Point mutations in a minibinder against a DUF86 domain-containing protein

Target, a DUF86 domain-containing protein from Cyanophyceae: MTPRKIRDFLNDMISSIDLTQEFIAGLTFKTFEDDQKTIFAVSRAIEIIGEASKQIPKEICEQYSAIPWKAIAGMRDKMIHHYFGVNLKILWNTVNNDLPVLKPELLKILNNLTD

Starting minibinder, 72 residues: NKEELKKIVLKYYEESLKILERLYKEGKISDFQYNFLKSRINDIKYSLEAGDDFDYIFDFIEYIFDLLDQYE

Predicted starting complex, target first:
Amino acid sequence: MTPRKIRDFLNDMISSIDLTQEFIAGLTFKTFEDDQKTIFAVSRAIEIIGEASKQIPKEICEQYSAIPWKAIAGMRDKMIHHYFGVNLKILWNTVNNDLPVLKPELLKILNNLTD
Amino acid sequence: NKEELKKIVLKYYEESLKILERLYKEGKISDFQYNFLKSRINDIKYSLEAGDDFDYIFDFIEYIFDLLDQYE
């Protein structure tokens, strides 16, 4: 996999994180849970983050092993289940608490990639 | 029954927290990994509170233990 492809996947993750923060800006959990448009948009962004993370080469994942790559890849599959839809509290907490702290770790990888 | 299954879920929740705290104390996981994995463990409680199907909750618990096993 070329460094350009790796950068594309990292940028997909980062831009999707940024979008989740923009989408929930100014919301509380109560207003979020009634906002179906935002719930769909955030759910899609998390799907992109999880799918893009699966494309990161193992050697990069090993170099940045402080990042829990397996847990990130599994986020979408574990938050959405076929019969019950999306657990809104889990979704809200992921976007508010987990995604913002992931972004600077991804930026470190981008800065260290060589062409 | 439902109440017995809830008790079992909460027991696994507590066990997974104990494993996480031990791994952190032993220096086997970073601050970032600790906080991220703790969020996943807390999702067990949110799933139980949401009334999710117990088969789903137990599958999720198995996934949590798989995540923790990476760092043993």

All structures and outcomes here come from structure prediction, and none rests on a binding measurement.

The target site is mostly helical. It includes a nonpolar patch (Ile67, Pro68, Ala71, Met75, Val101 and Leu102), the polar pair Thr94 and Asp98, and the basic residues Lys70, Lys78 and Lys89. The binder covers it with helices 2 and 3. Each mutant is compared with its parent, the best design up to that point.

1. Y46S ranks lower than the parent. Tyr46, in binder helix 2, rests against target Lys89 and Ile90. Serine keeps the Ile90 contact and has a backbone hydrogen bond to target Asn87, but it no longer reaches Lys89, which may account for the drop.

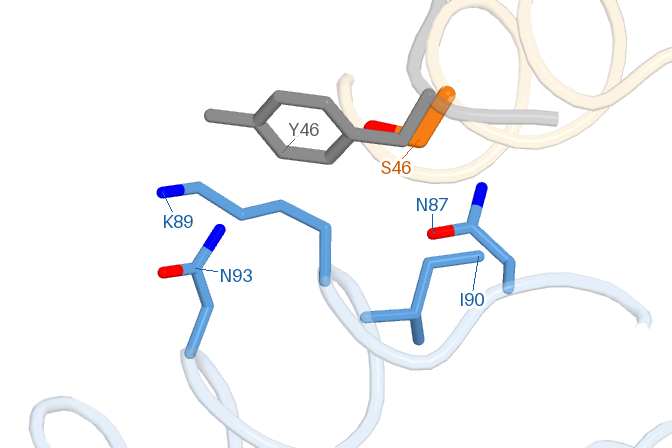
Y46S with target Asn87, Lys89, Ile90 and Asn93, showing the old side chain in gray, the new one in orange and target residues in blue. Throughout, dashed lines are the polar contacts of just the one model drawn; the discussion ignores those that don't recur across predictions.

2. R40L is expected to reduce affinity sharply. Arg40, in binder helix 2, forms a hydrogen bond with target Thr94 and a salt bridge with target Asp98. A leucine side chain can make neither, which is the likely cause, although the mutant complex is too uncertain for its contacts to be read.

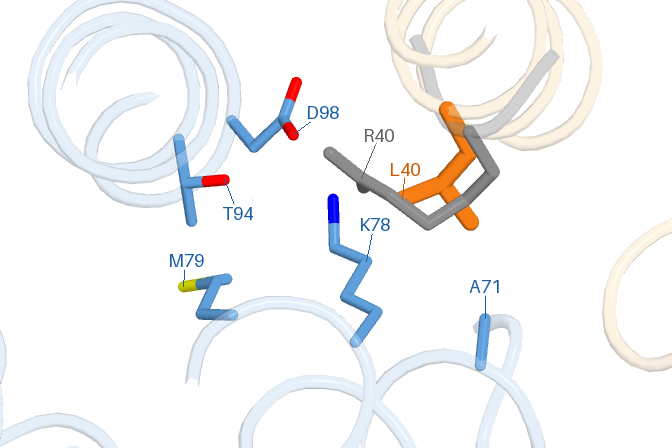
R40L with target Met79, Thr94 and Asp98.

3. Y46N ranks lower. The tyrosine's contacts with target Lys89 and Ile90 disappear, and asparagine only grazes target Asn93. Like serine, this small neutral residue seems to offer little in exchange for the ring.

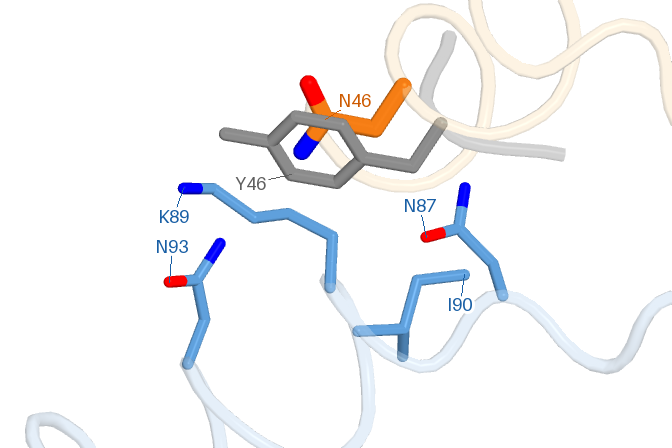
Y46N with target Asn87, Lys89, Ile90 and Asn93.

4. S47T leaves the ranking essentially unchanged. At this position in binder helix 2, serine and threonine both just brush target Asn87 and Ile90, so the added methyl group apparently has little to act on.

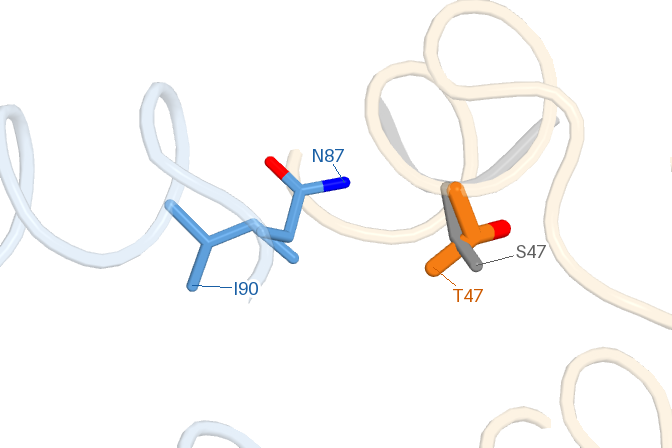
S47T with target Asn87 and Ile90.

5. D52M is expected to reduce affinity. Asp52 lies in a binder loop, in faint contact with target His81 and Asn87, and methionine is equally marginal against target Phe84 and Asn87. The mutation may simply leave a nonpolar side chain exposed where a charged one is better solvated.

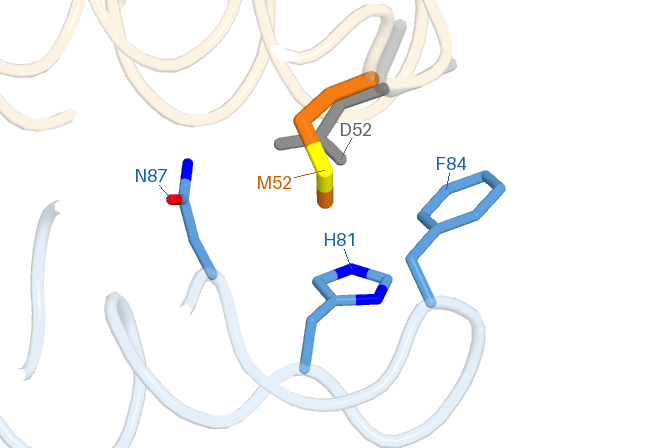
D52M with target His81, Phe84 and Asn87.

6. Y63W ranks higher and becomes the parent. Tyr63, in binder helix 3, lies against target Lys78, whereas tryptophan also covers target Ala71, Gly74 and Met75. Alanine and glycine leave a shallow stretch of helix surface that suits a broad, flat indole ring. The added packing appears to outweigh the loss of a hydrogen bond from binder Gln33 to the backbone of target Ala66.

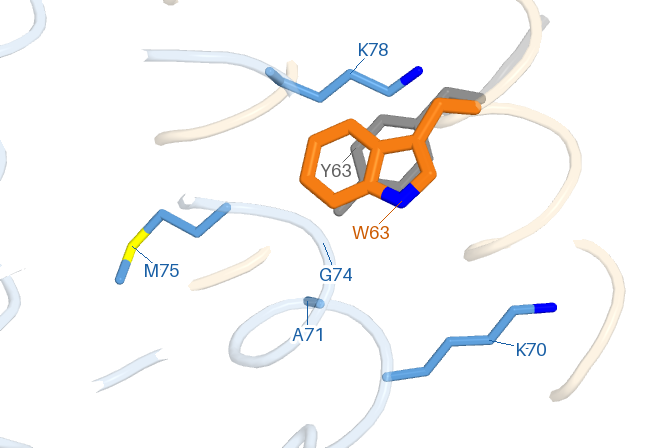
Y63W with target Ala71, Gly74, Met75 and Lys78.

7. D43I ranks far lower. Both aspartate and isoleucine contact target Ile90 from binder helix 2. Elsewhere, binder Gln33 regains its bond to target Ala66, while binder Phe32 and Tyr46 lose contact with target Glu105 and Lys89, respectively. These shifts do not readily explain so large a drop.

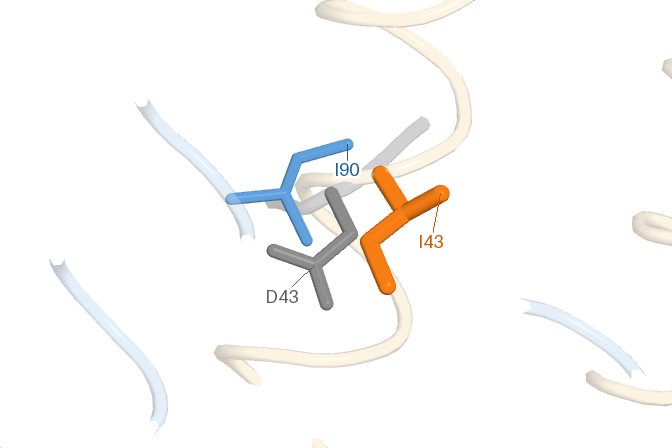
D43I with target Ile90.

8. For S39Y, a large reduction in affinity is expected. Ser39, in binder helix 2, donates a hydrogen bond to target Asp98. Tyrosine lies against target Asn97 and Asp98 without making that bond, presumably because its hydroxyl sits too far out. The bond from binder Gln33 to target Ala66 returns but does not rescue the mutant.

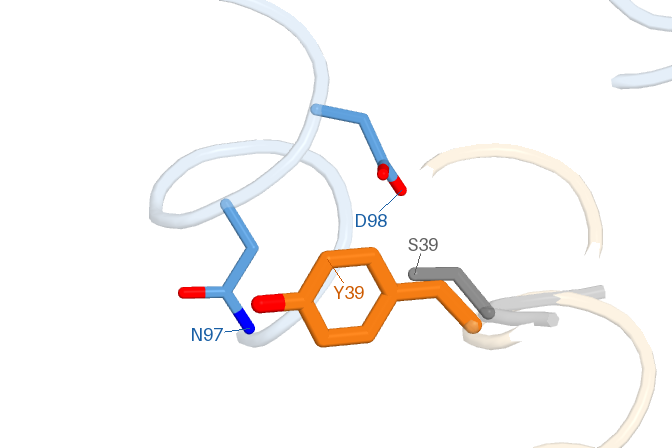
S39Y with target Asn97 and Asp98.

9. D59F ranks about level with the parent. Asp59, in binder helix 3, scarcely reaches target Lys78. Phenylalanine settles against that lysine, and binder Asp66 gains a salt bridge to target Lys70. Removing a negative charge near Lys78 may cancel these gains.

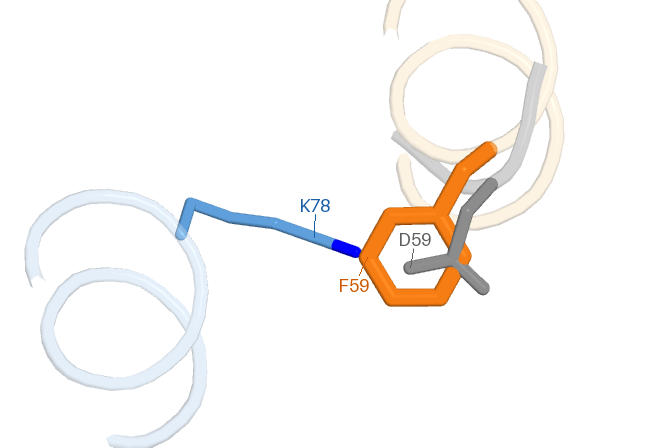
D59F with target Lys78.

10. D43P is expected to reduce affinity. Proline keeps the contact with target Ile90, but binder Tyr56 loses target His81 and binder Trp63 loses target Ala71. Lacking a backbone amide hydrogen, proline may distort helix 2 and alter how the binder sits, although the isoleucine result suggests that losing aspartate is itself costly.

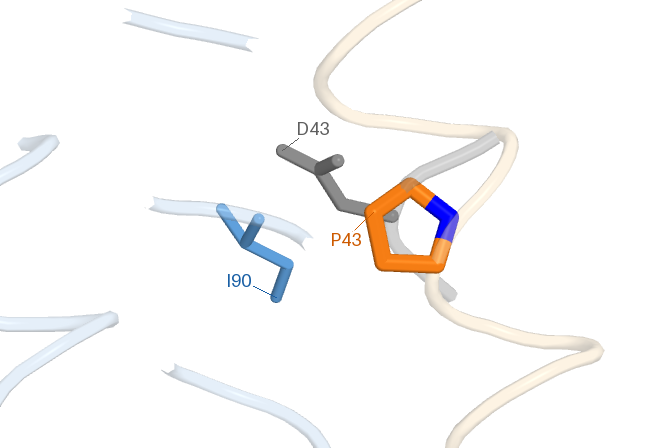
D43P with target Ile90.

11. Y46D is expected to leave affinity about the same. In this parent, Tyr46 contacts target Lys89 and Ile90 and has a backbone hydrogen bond to target Asn87. Aspartate only skims target Asn87, Ile90 and Asn93, while binder Arg40 picks up target Met79. A negative charge near Lys89 may compensate for the ring as serine and asparagine cannot, though no salt bridge appears.

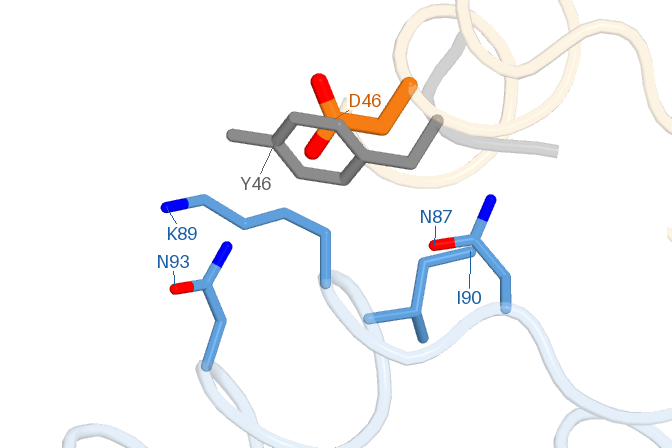
Y46D with target Asn87, Lys89, Ile90 and Asn93.

12. F60Y is expected to enhance affinity and joins Y63W in the parent. Phe60, in binder helix 3, leans on target Lys78. Tyrosine keeps this contact and extends to target Met79, which binder Arg40 now touches too. The hydroxyl makes no evident hydrogen bond to the target, so the benefit probably comes from fuller packing.

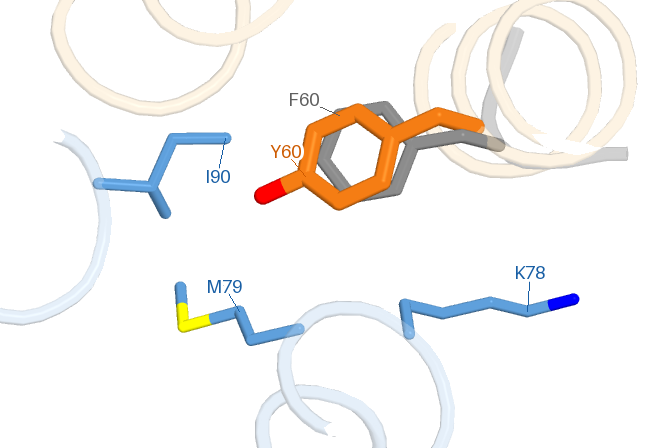
F60Y with target Lys78, Met79 and Ile90.

13. Q33D ranks lower. Gln33, in binder helix 2, hydrogen-bonds to the backbone of target Ser65 and touches target Ala66. Aspartate contacts only target Pro68, and binder Phe32 loses target Ile67. Shorter and unable to donate a hydrogen bond, the new side chain seems poorly matched to this target loop.

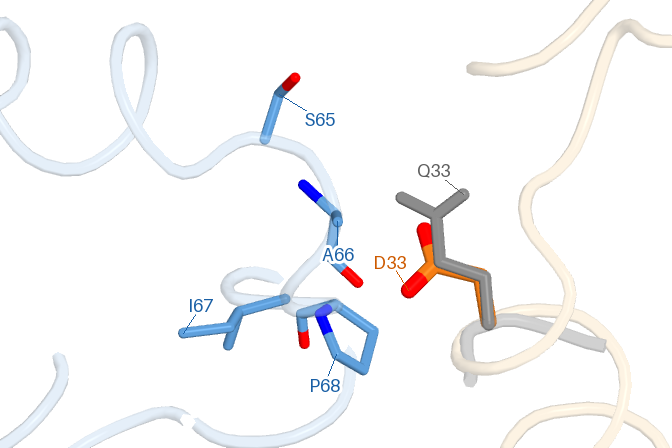
Q33D with target Ser65, Ala66, Ile67 and Pro68.

14. With F36W, the ranking hardly moves. Phe36, in binder helix 2, sits among target Pro68, Ala71, Ile72, Met75 and Asp98. Tryptophan reaches target Leu102 but gives up Ala71 and Met75, and binder Tyr46 loses target Ile90. The larger ring seems merely to exchange one set of contacts for another.

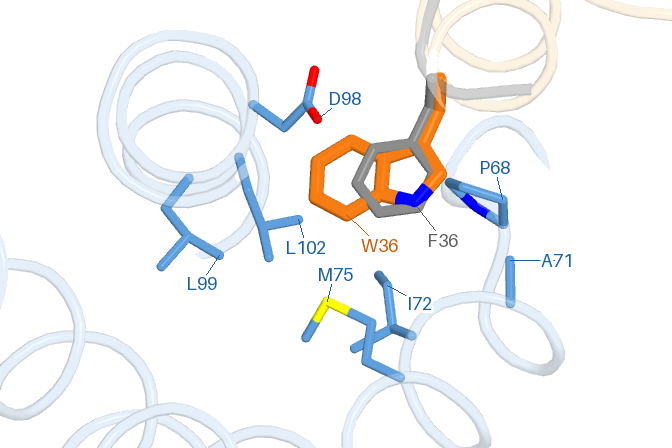
F36W with target Pro68, Ala71, Ile72, Met75, Asp98 and Leu102.

15. L67E is expected to reduce affinity. From binder helix 3, both side chains contact target Lys70 and Ala71, and glutamate forms no salt bridge with the lysine. The likely cost is placing a carboxylate against nonpolar surface that leucine covers well.

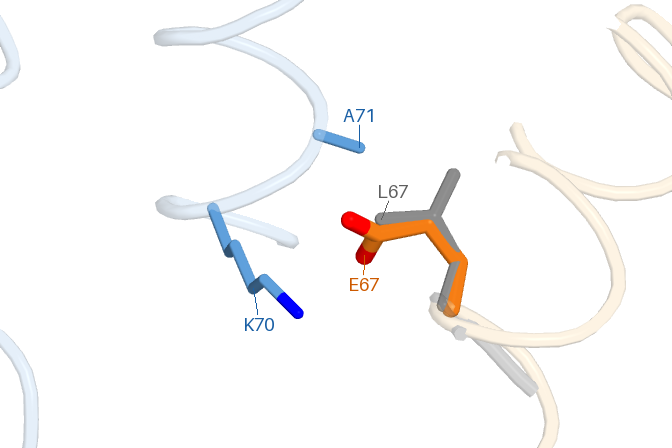
L67E with target Lys70 and Ala71.

16. F32L ranks higher and is carried forward. Leucine, in binder helix 2, keeps the phenylalanine's contacts with target Ile67, Pro68, Val101 and Leu102 and adds Glu105. Binder Phe36 also gains Leu102, although binder Tyr46 loses target Ile90. The smaller, branched side chain may let this part of the helix fit the nonpolar patch more closely.

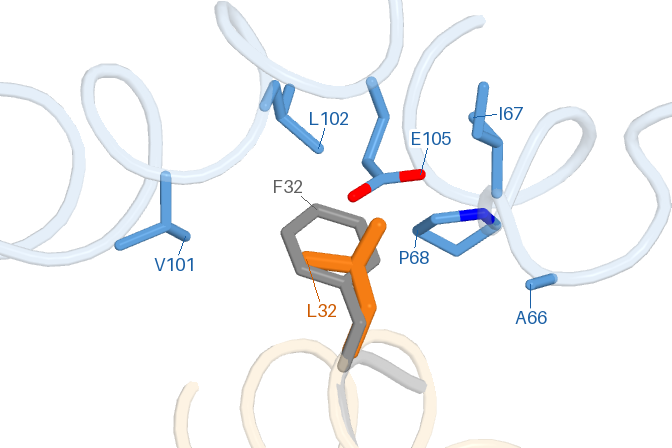
F32L with target Ile67, Pro68, Val101, Leu102 and Glu105.

17. Q70Y ranks about the same as the parent and is not kept. Glutamine and tyrosine both lie against target Lys70 from binder helix 3. The ring finds no additional partner, and binder Phe36 loses contact with target Met75.

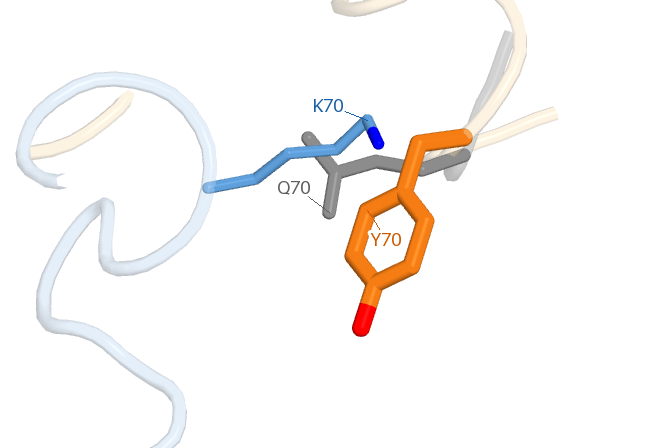
Q70Y with target Lys70.

The best design combines F32L, F60Y and Y63W. It ranks far higher than the starting minibinder, and its interface is predicted with confidence.

Final sequence: NKEELKKIVLKYYEESLKILERLYKEGKISDLQYNFLKSRINDIKYSLEAGDDFDYIFDYIEWIFDLLDQYE

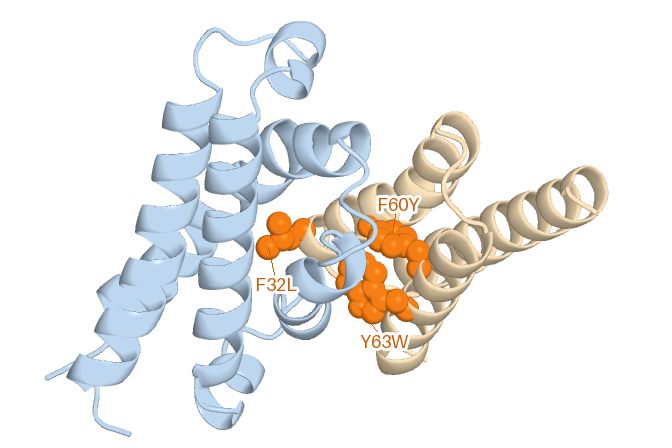
The final complex, with the target in pale blue, the binder in pale orange and the side chains from F32L, F60Y and Y63W as orange spheres.

The predictions favor a binder that combines fitted packing with well-placed polar groups. In binder helix 2, Leu32 and an aromatic residue at 36 cover the nonpolar patch around target Pro68 and Leu102, and extra bulk helps at neither position. Binder Ser39 and Arg40 engage target Asp98, calling for a short hydrogen-bond donor and a long cationic side chain, while binder Gln33 supplies an amide to the backbone of target Ser65. In binder helix 3, the large rings of Tyr60 and Trp63 span the target surface from Ala71 to Met79, and nonpolar Leu67 meets target Lys70 and Ala71.

The predictions argue most strongly against leucine at binder position 40, tyrosine at 39 and isoleucine at 43. They also disfavor proline at 43, aspartate at 33 and glutamate at 67. Aspartate is best retained at 43 and at 52, where it hydrogen-bonds to target Asn87 in the final design. Binder position 46 accepts tyrosine or aspartate, with the small neutral serine and asparagine ranking lower.